Interviewer: The target is a DUF1801 domain-containing protein from Rhodobacterales: MRTLIKSVAQADPTIGSVREERAWGQPSFRTPHKGIGTAVRLGRSKSGIPHLYVHCQTTLIADFRAKWGDDFAYDGNRGLAVTDPNDPRIADFIHSVLSYRLR

The starting binder is a nanobody: QVQLVESGGGLVQAGGSLRLSCGASGTKFSFWFMGWYRQASGKQRELVASIFYGGFANYADSVKGRFTISRDNAKNTVYLQMNSLKPEDTAVYYCKALRFTNAGLTDYWGQGTQVTVSS

Folding the sequences together gives this model.
């Protein structure tokens, strides 16, 4: 997931890169400039399933769920379960996070 | 073996239109990013338009309002509708696709198709 997030940022010059930091002992990624995107945190559910977490006040989970529905599992308005990191919709979600403020 | 094959290029008069297509073969996986680049003789290759799996599209300023990118995810195919063509649009047009995996990024390029716009 870390490599995927960095690669998505590099593939779009308007994003360019990410800053990796820690949040609750977990890797968190954000754009270097506030006006580009928002943060994504790498974590796991209580059952150990990998998740992408975003701030619950964003529309990111709601928008993704509206598009793809029950093809994915969600944790409220903050979490997206990742069972296949090679699914192009996962990269698309990461891109929507990192470009959130440019929408 | 993954291959990207462009089609739809050719010679057209200024003000005319062309539709480029790029189909992917030799793969069962889908691409997150698909896009069109162009290279005029003696110049650097530049991004023309790109589209992500979910349909979000980007355009170079020089083509906004004239070109439209679209994709068909079921066919692994990307299209470029080029309207109001100008002589400065003359270039070889290349299809690019990106596959992102947890192991990294792999890019794929087509061989290119010539677009020539006569005045």
């Amino acid at each position: 997931m870390r490599t995927l997030i960095k690669s998505v940022a590099q593939a779009d010059p308007t994003i360019g890169s990410v800053r990796e930091e820690r949040a609750w002992g977990q890797p968190s990624f954000r754009t270097p400039h506030k006006g580009i995107g928002t943060a994504v945190r790498l974590g796991r559910s209580k059952s150990g399933i990998p998740h992408l977490y975003v701030h619950c006040q964003t529309t990111l989970i709601a928008d993704f769920r509206a598009k793809w529905g029950d093809d994915f599992a969600y944790d409220g308005n903050r979490g997206l379960a990742v069972t296949d990191p090679n699914d192009p919709r996962i990269a698309d979600f990461i891109h929507s996070v990192l470009s959130y403020r440019l929408r | 073996q993954v291959q990207l094959v462009e089609s739809g290029g050719g010679l057209v008069q200024a003000g005319g239109s062309l539709r480029l297509s790029c189909g992917a073969s030799g793969t069962k996986f889908s691409f997150w990013f698909m896009g069109w680049y162009r290279q005029a003789s003696g110049k650097q290759r530049e991004l023309v338009a790109s589209i992500f799996y979910g349909g979000f599209a980007n355009y170079a300023d020089s083509v906004k309002g004239r070109f439209t990118i679209s994709r068909d995810n079921a066919k692994n195919t990307v299209y470029l509708q080029m309207n109001s063509l100008k002589p400065e649009d003359t270039a070889v047009y290349y299809c690019k696709a990106l596959r992102f995996t947890n192991a990294g990024l792999t890019d794929y390029w087509g061989q290119g198709t010539q677009v020539t716009v006569s005045s």

Where do they meet?

Designer: Mostly on the target's helices. Numbering each chain sequentially, the binder's Trp32 in CDR1 rests against target Val8, Ala11, Ala91, Asp92 and His95. CDR2 covers the region around target Pro88 and His95, while CDR3 reaches target Leu4 and Ser7. All structures and binding effects here are computed, not measured.

Interviewer: The first step is L98Y+N102Y in CDR3, where Leu98 grazes target Ala11 and Asn102 grazes target Asn86. Better binder or worse?

Designer: Neither; predicted binding stays comparable. Tyr98 sits more closely against target Ala11, to no evident benefit, and Tyr102 remains peripheral. The starting design remains our template, the best so far.

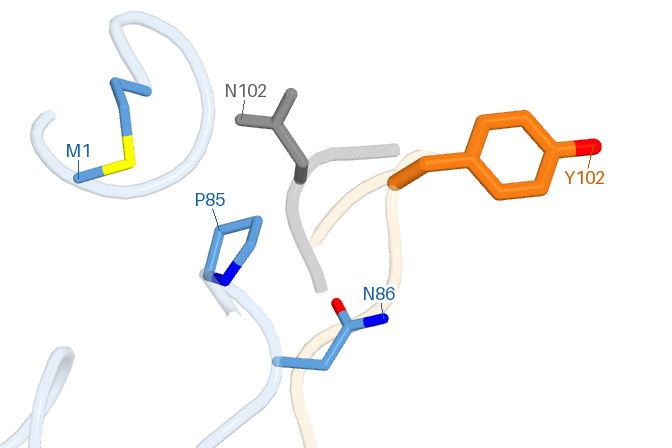
N102Y is shown with the old side chain gray, the new one orange, and target Met1, Pro85 and Asn86 blue. The close-ups each come from a single predicted structure, whose polar contacts are dashed; the text counts only contacts that most of the models share.

Interviewer: In CDR2, Tyr53 lies against target Trp68, Pro88 and Arg89. How would you classify Y53L?

Designer: Affinity-enhancing, by prediction. Leucine keeps those partners and adds target Asp92, so a branched aliphatic group may fit this spot better than a ring. Y53L enters the template.

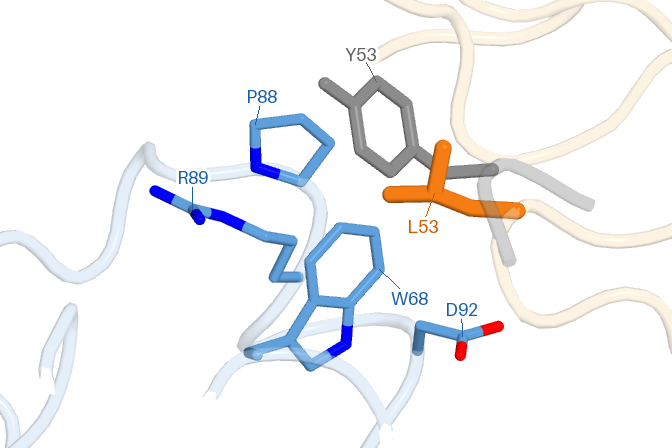
Y53L is shown with target Trp68, Pro88, Arg89 and Asp92.

Interviewer: Phe56, also in CDR2, contacts target His95 and Arg103. What would you expect from F56T?

Designer: Weaker binding, likely. Threonine only brushes target His95, and binder Gly54 loses its backbone hydrogen bond to target Lys67. The short side chain probably cannot cover the surface the ring does.

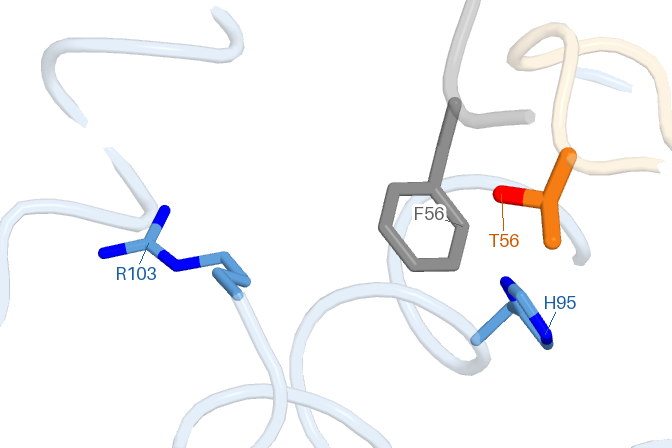
F56T is shown with target His95 and Arg103.

Interviewer: Binder Phe52 leans on target His95 alongside Phe56. Does F52Q+F56Q weaken the interaction?

Designer: Yes, greatly, in the prediction. Gln52 hydrogen-bonds to target His95, but Gln56 finds no lasting partner, and binder Trp32 loses target Val8 and Ala11. The polar contact seems a poor exchange for aromatic packing.

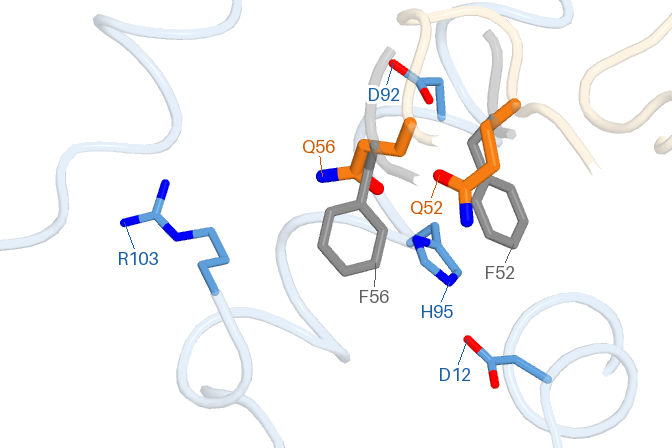
F52Q+F56Q is shown with target Asp12, Asp92, His95 and Arg103.

Interviewer: Is the binder better or worse with F56S, which removes the ring lying on target His95 and Arg103?

Designer: Worse, as modelled. Like threonine, serine hardly reaches target His95, and binder Gly54's bond to target Lys67 disappears. Lost packing is again the likely cost.

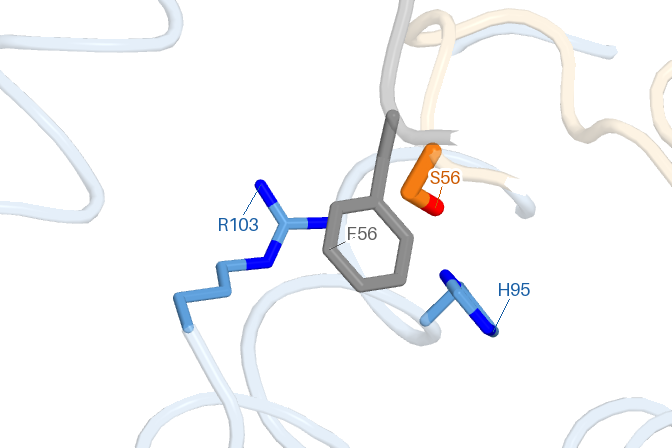
F56S is shown with target His95 and Arg103.

Interviewer: Back to binder Asn102, at the fringe of target Asn86. How would you classify N102R?

Designer: Neutral for predicted affinity. Arginine only skims the same residue, so its charge apparently goes unused.

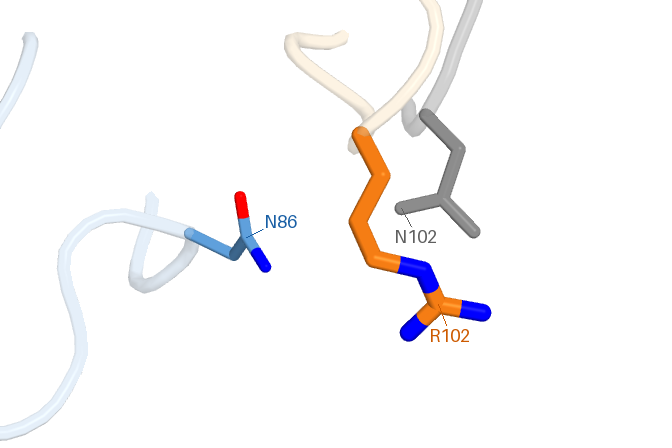
N102R is shown with target Asn86.

Interviewer: And what would you expect from N102H at that same light contact?

Designer: Roughly unchanged binding. Histidine has no consistent target contact, suggesting this side chain contributes little in this template.

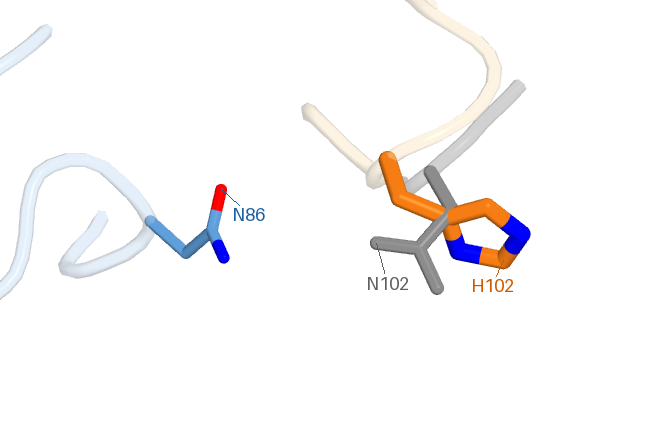
N102H is shown with target Asn86.

Interviewer: F52Y+G54D+F56P replaces both rings on target His95, plus the glycine whose backbone bonds to target Lys67 and Asp92. Does the interaction weaken?

Designer: Yes, the predicted loss is large, and no reliable binding geometry emerges. Aspartate might repel target Asp92, or proline might distort CDR2, but the three effects cannot be separated.

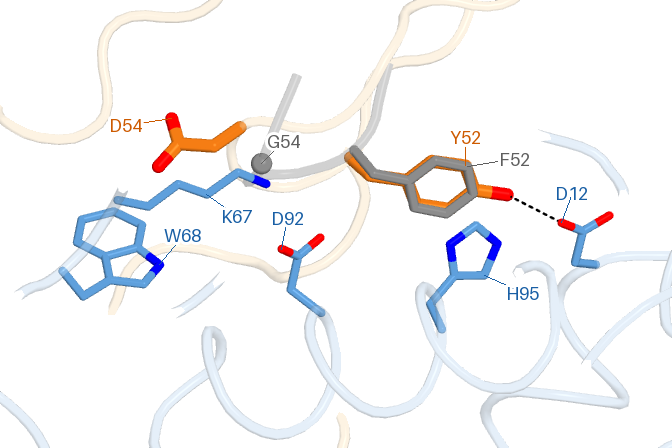
G54D and F52Y are shown with target Asp12, Lys67, Trp68, Asp92 and His95.

Interviewer: In CDR3, Phe100 sits against target Leu4, Ser7, Val8 and Ala91. Does F100R make a better or worse binder?

Designer: A far worse one, by prediction. Arginine contacts target Leu4 and Asn86 but leaves the rest. This largely nonpolar patch probably accommodates a long, charged side chain poorly.

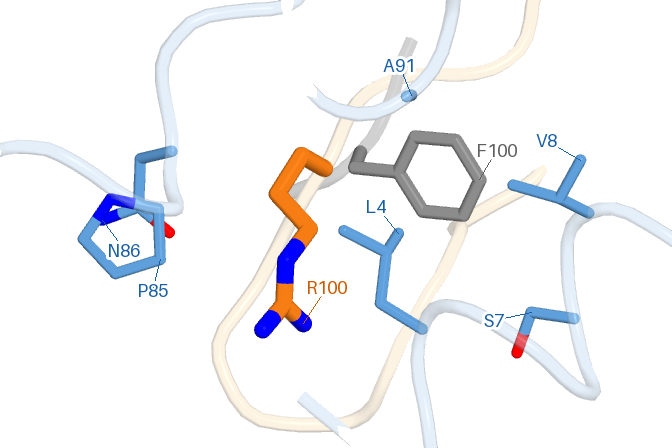
F100R is shown with target Leu4, Ser7, Val8, Asn86 and Ala91.

Interviewer: How would you classify F100Y, which adds a hydroxyl to the ring on that patch?

Designer: Neutral in computed affinity, although the binder shifts. Tyrosine hydrogen-bonds to the backbone of target Met1 and contacts target Leu4 and Pro85, while binder Trp32 trades some partners. Gains and losses may cancel, and the template keeps Phe100.

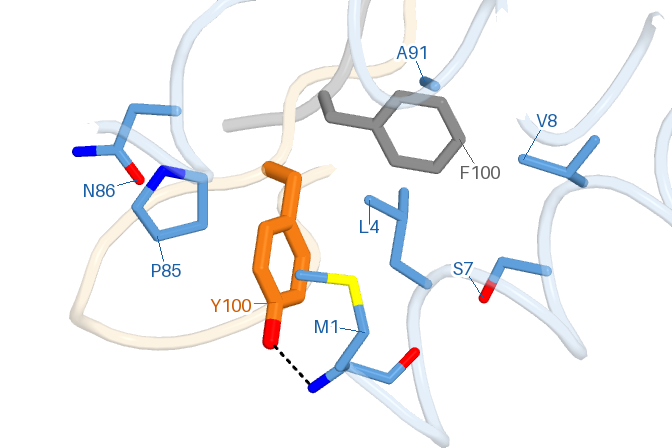
F100Y is shown with target Met1, Leu4, Ser7, Val8 and Pro85.

Interviewer: What would you expect from N102S, shortening the side chain that grazes target Asn86?

Designer: Expect about the same binding. Serine makes no lasting contact, which again suggests a tolerant position. The template still carries only Y53L.

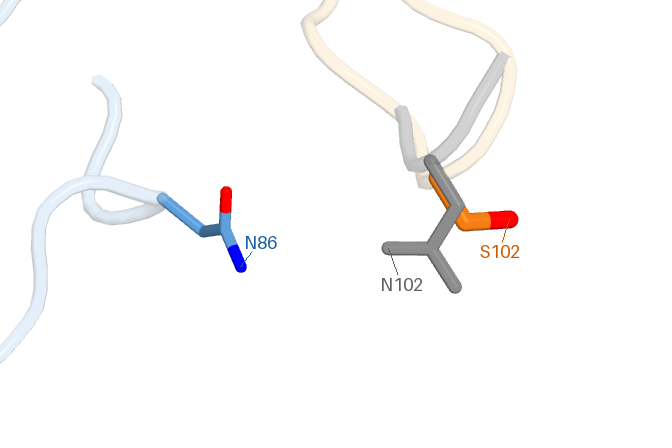
N102S is shown with target Asn86.

Interviewer: F100V takes away the ring touching target Leu4, Ser7, Val8 and Ala91. Does that weaken the interaction?

Designer: No, the predicted interaction tightens greatly. Valine meets target Leu4, Asn86 and Pro88. Binder Trp32 gains target Pro88 and a hydrogen bond to target Asp92, while binder Leu105 settles on target Ser7. A compact nonpolar residue may let its neighbors seat better. F100V joins the template.

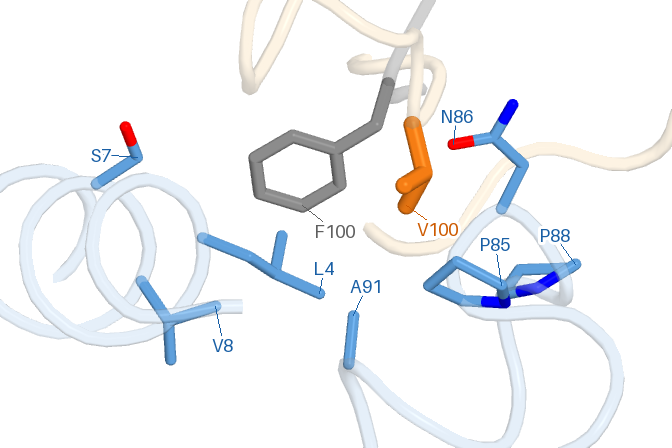
F100V is shown with target Leu4, Ser7, Val8, Asn86 and Pro88.

Interviewer: Next is F29R+W32F+D107P. Phe29 in CDR1 and Asp107 in CDR3 have no regular partners, while Trp32 touches target Val8, Ala11, Pro88, Ala91, Asp92 and His95. Better or worse?

Designer: A better binder, as modelled, and all three enter the template. Arg29 forms a salt bridge with target Asp84 and a hydrogen bond to the backbone of target Asn86. Phe32 retains target Val8, Ala91, Asp92 and His95, and Pro107 stays off the interface. The charge pair is a plausible contributor, but it is never tested alone.

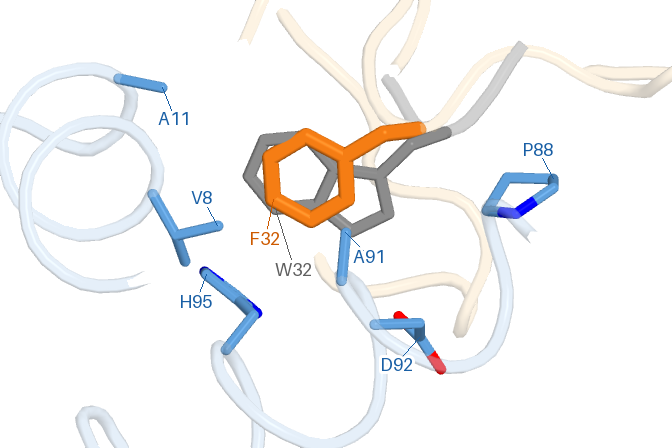
W32F is shown with target Val8, Ala11, Pro88, Ala91, Asp92 and His95.

Interviewer: Binder Phe56 now rests only on target His95, and Gly104 in CDR3 skims target Thr3, Leu4 and Ser7. How would you classify F56S+G104P?

Designer: Affinity-enhancing in the prediction, so the template takes both. Pro104 presses against those three target residues and may stiffen the loop, while Ser56 just brushes target His95. F56S alone is unfavorable in the earlier template, so proline may outweigh its cost, or the ring may matter less without its contact to target Arg103.

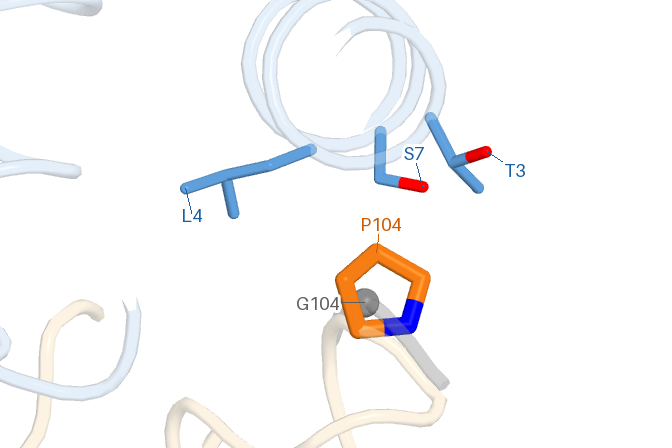
G104P is shown with target Thr3, Leu4 and Ser7.

Interviewer: Consider F32I+F52N+S56I. Phe32 touches target Val8, Ala91, Asp92 and His95; Phe52 touches target Ala11, Asp12 and His95; Ser56 grazes that histidine. Does binding weaken?

Designer: Yes, sharply, by prediction, and the binder's placement becomes uncertain. Losing both rings may dismantle the center of the interface, though no single replacement can be blamed.

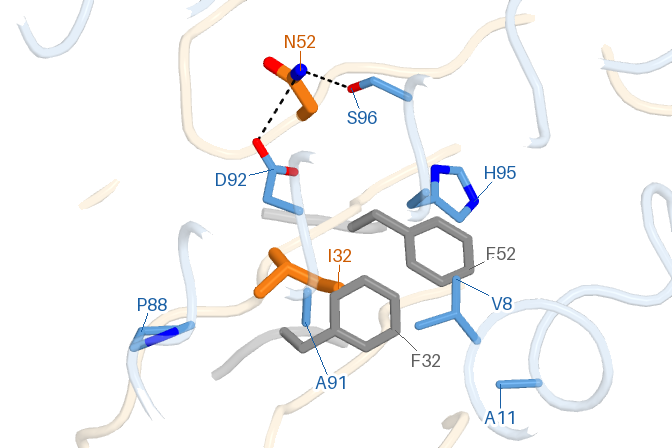
F32I and F52N are shown with target Val8, Ala11, Ala91, Asp92 and His95.

Interviewer: Binder Leu98 still only grazes target Ala11. Better or worse with L98M?

Designer: Worse, as computed. Methionine sits closer to target Ala11, but binder Val100 loses target Pro88, and binder Pro104 loses target Thr3 and Leu4. CDR3 seems to rearrange, and its new backbone hydrogen bonds apparently do not compensate.

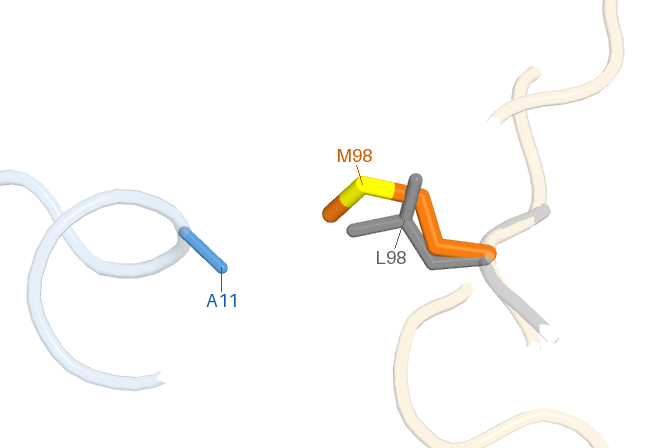
L98M is shown with target Ala11.

Interviewer: Which design is best overall?

Designer: The template carrying F29R+W32F+Y53L+F56S+F100V+G104P+D107P. It has a confidently modelled interface and is predicted to bind far better than the start: QVQLVESGGGLVQAGGSLRLSCGASGTKRSFFFMGWYRQASGKQRELVASIFLGGSANYADSVKGRFTISRDNAKNTVYLQMNSLKPEDTAVYYCKALRVTNAPLTPYWGQGTQVTVSS

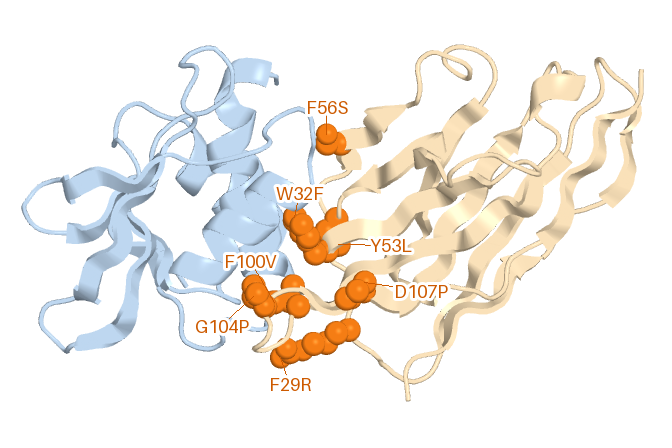
The final complex shows the target pale blue and the binder pale orange, with side chains that differ from the start as orange spheres.

Interviewer: What does this target want from a binder?

Designer: The predictions favor aromatic rings at binder positions 32 and 52 around target His95, with leucine at 53 and compact valine at 100 against target Pro88. The favored design keeps Gly54, whose backbone bonds to target Asp92. It also places Arg29 beside target Asp84 and Pro104 on the target's first helix, although both are supported only in combination with other replacements.

Binder position 102 tolerates varied side chains, while shrinking 56 depends on context. The predictions argue against arginine at 100, methionine at 98, and combined replacements that strip away the central rings or remodel CDR2 around Gly54.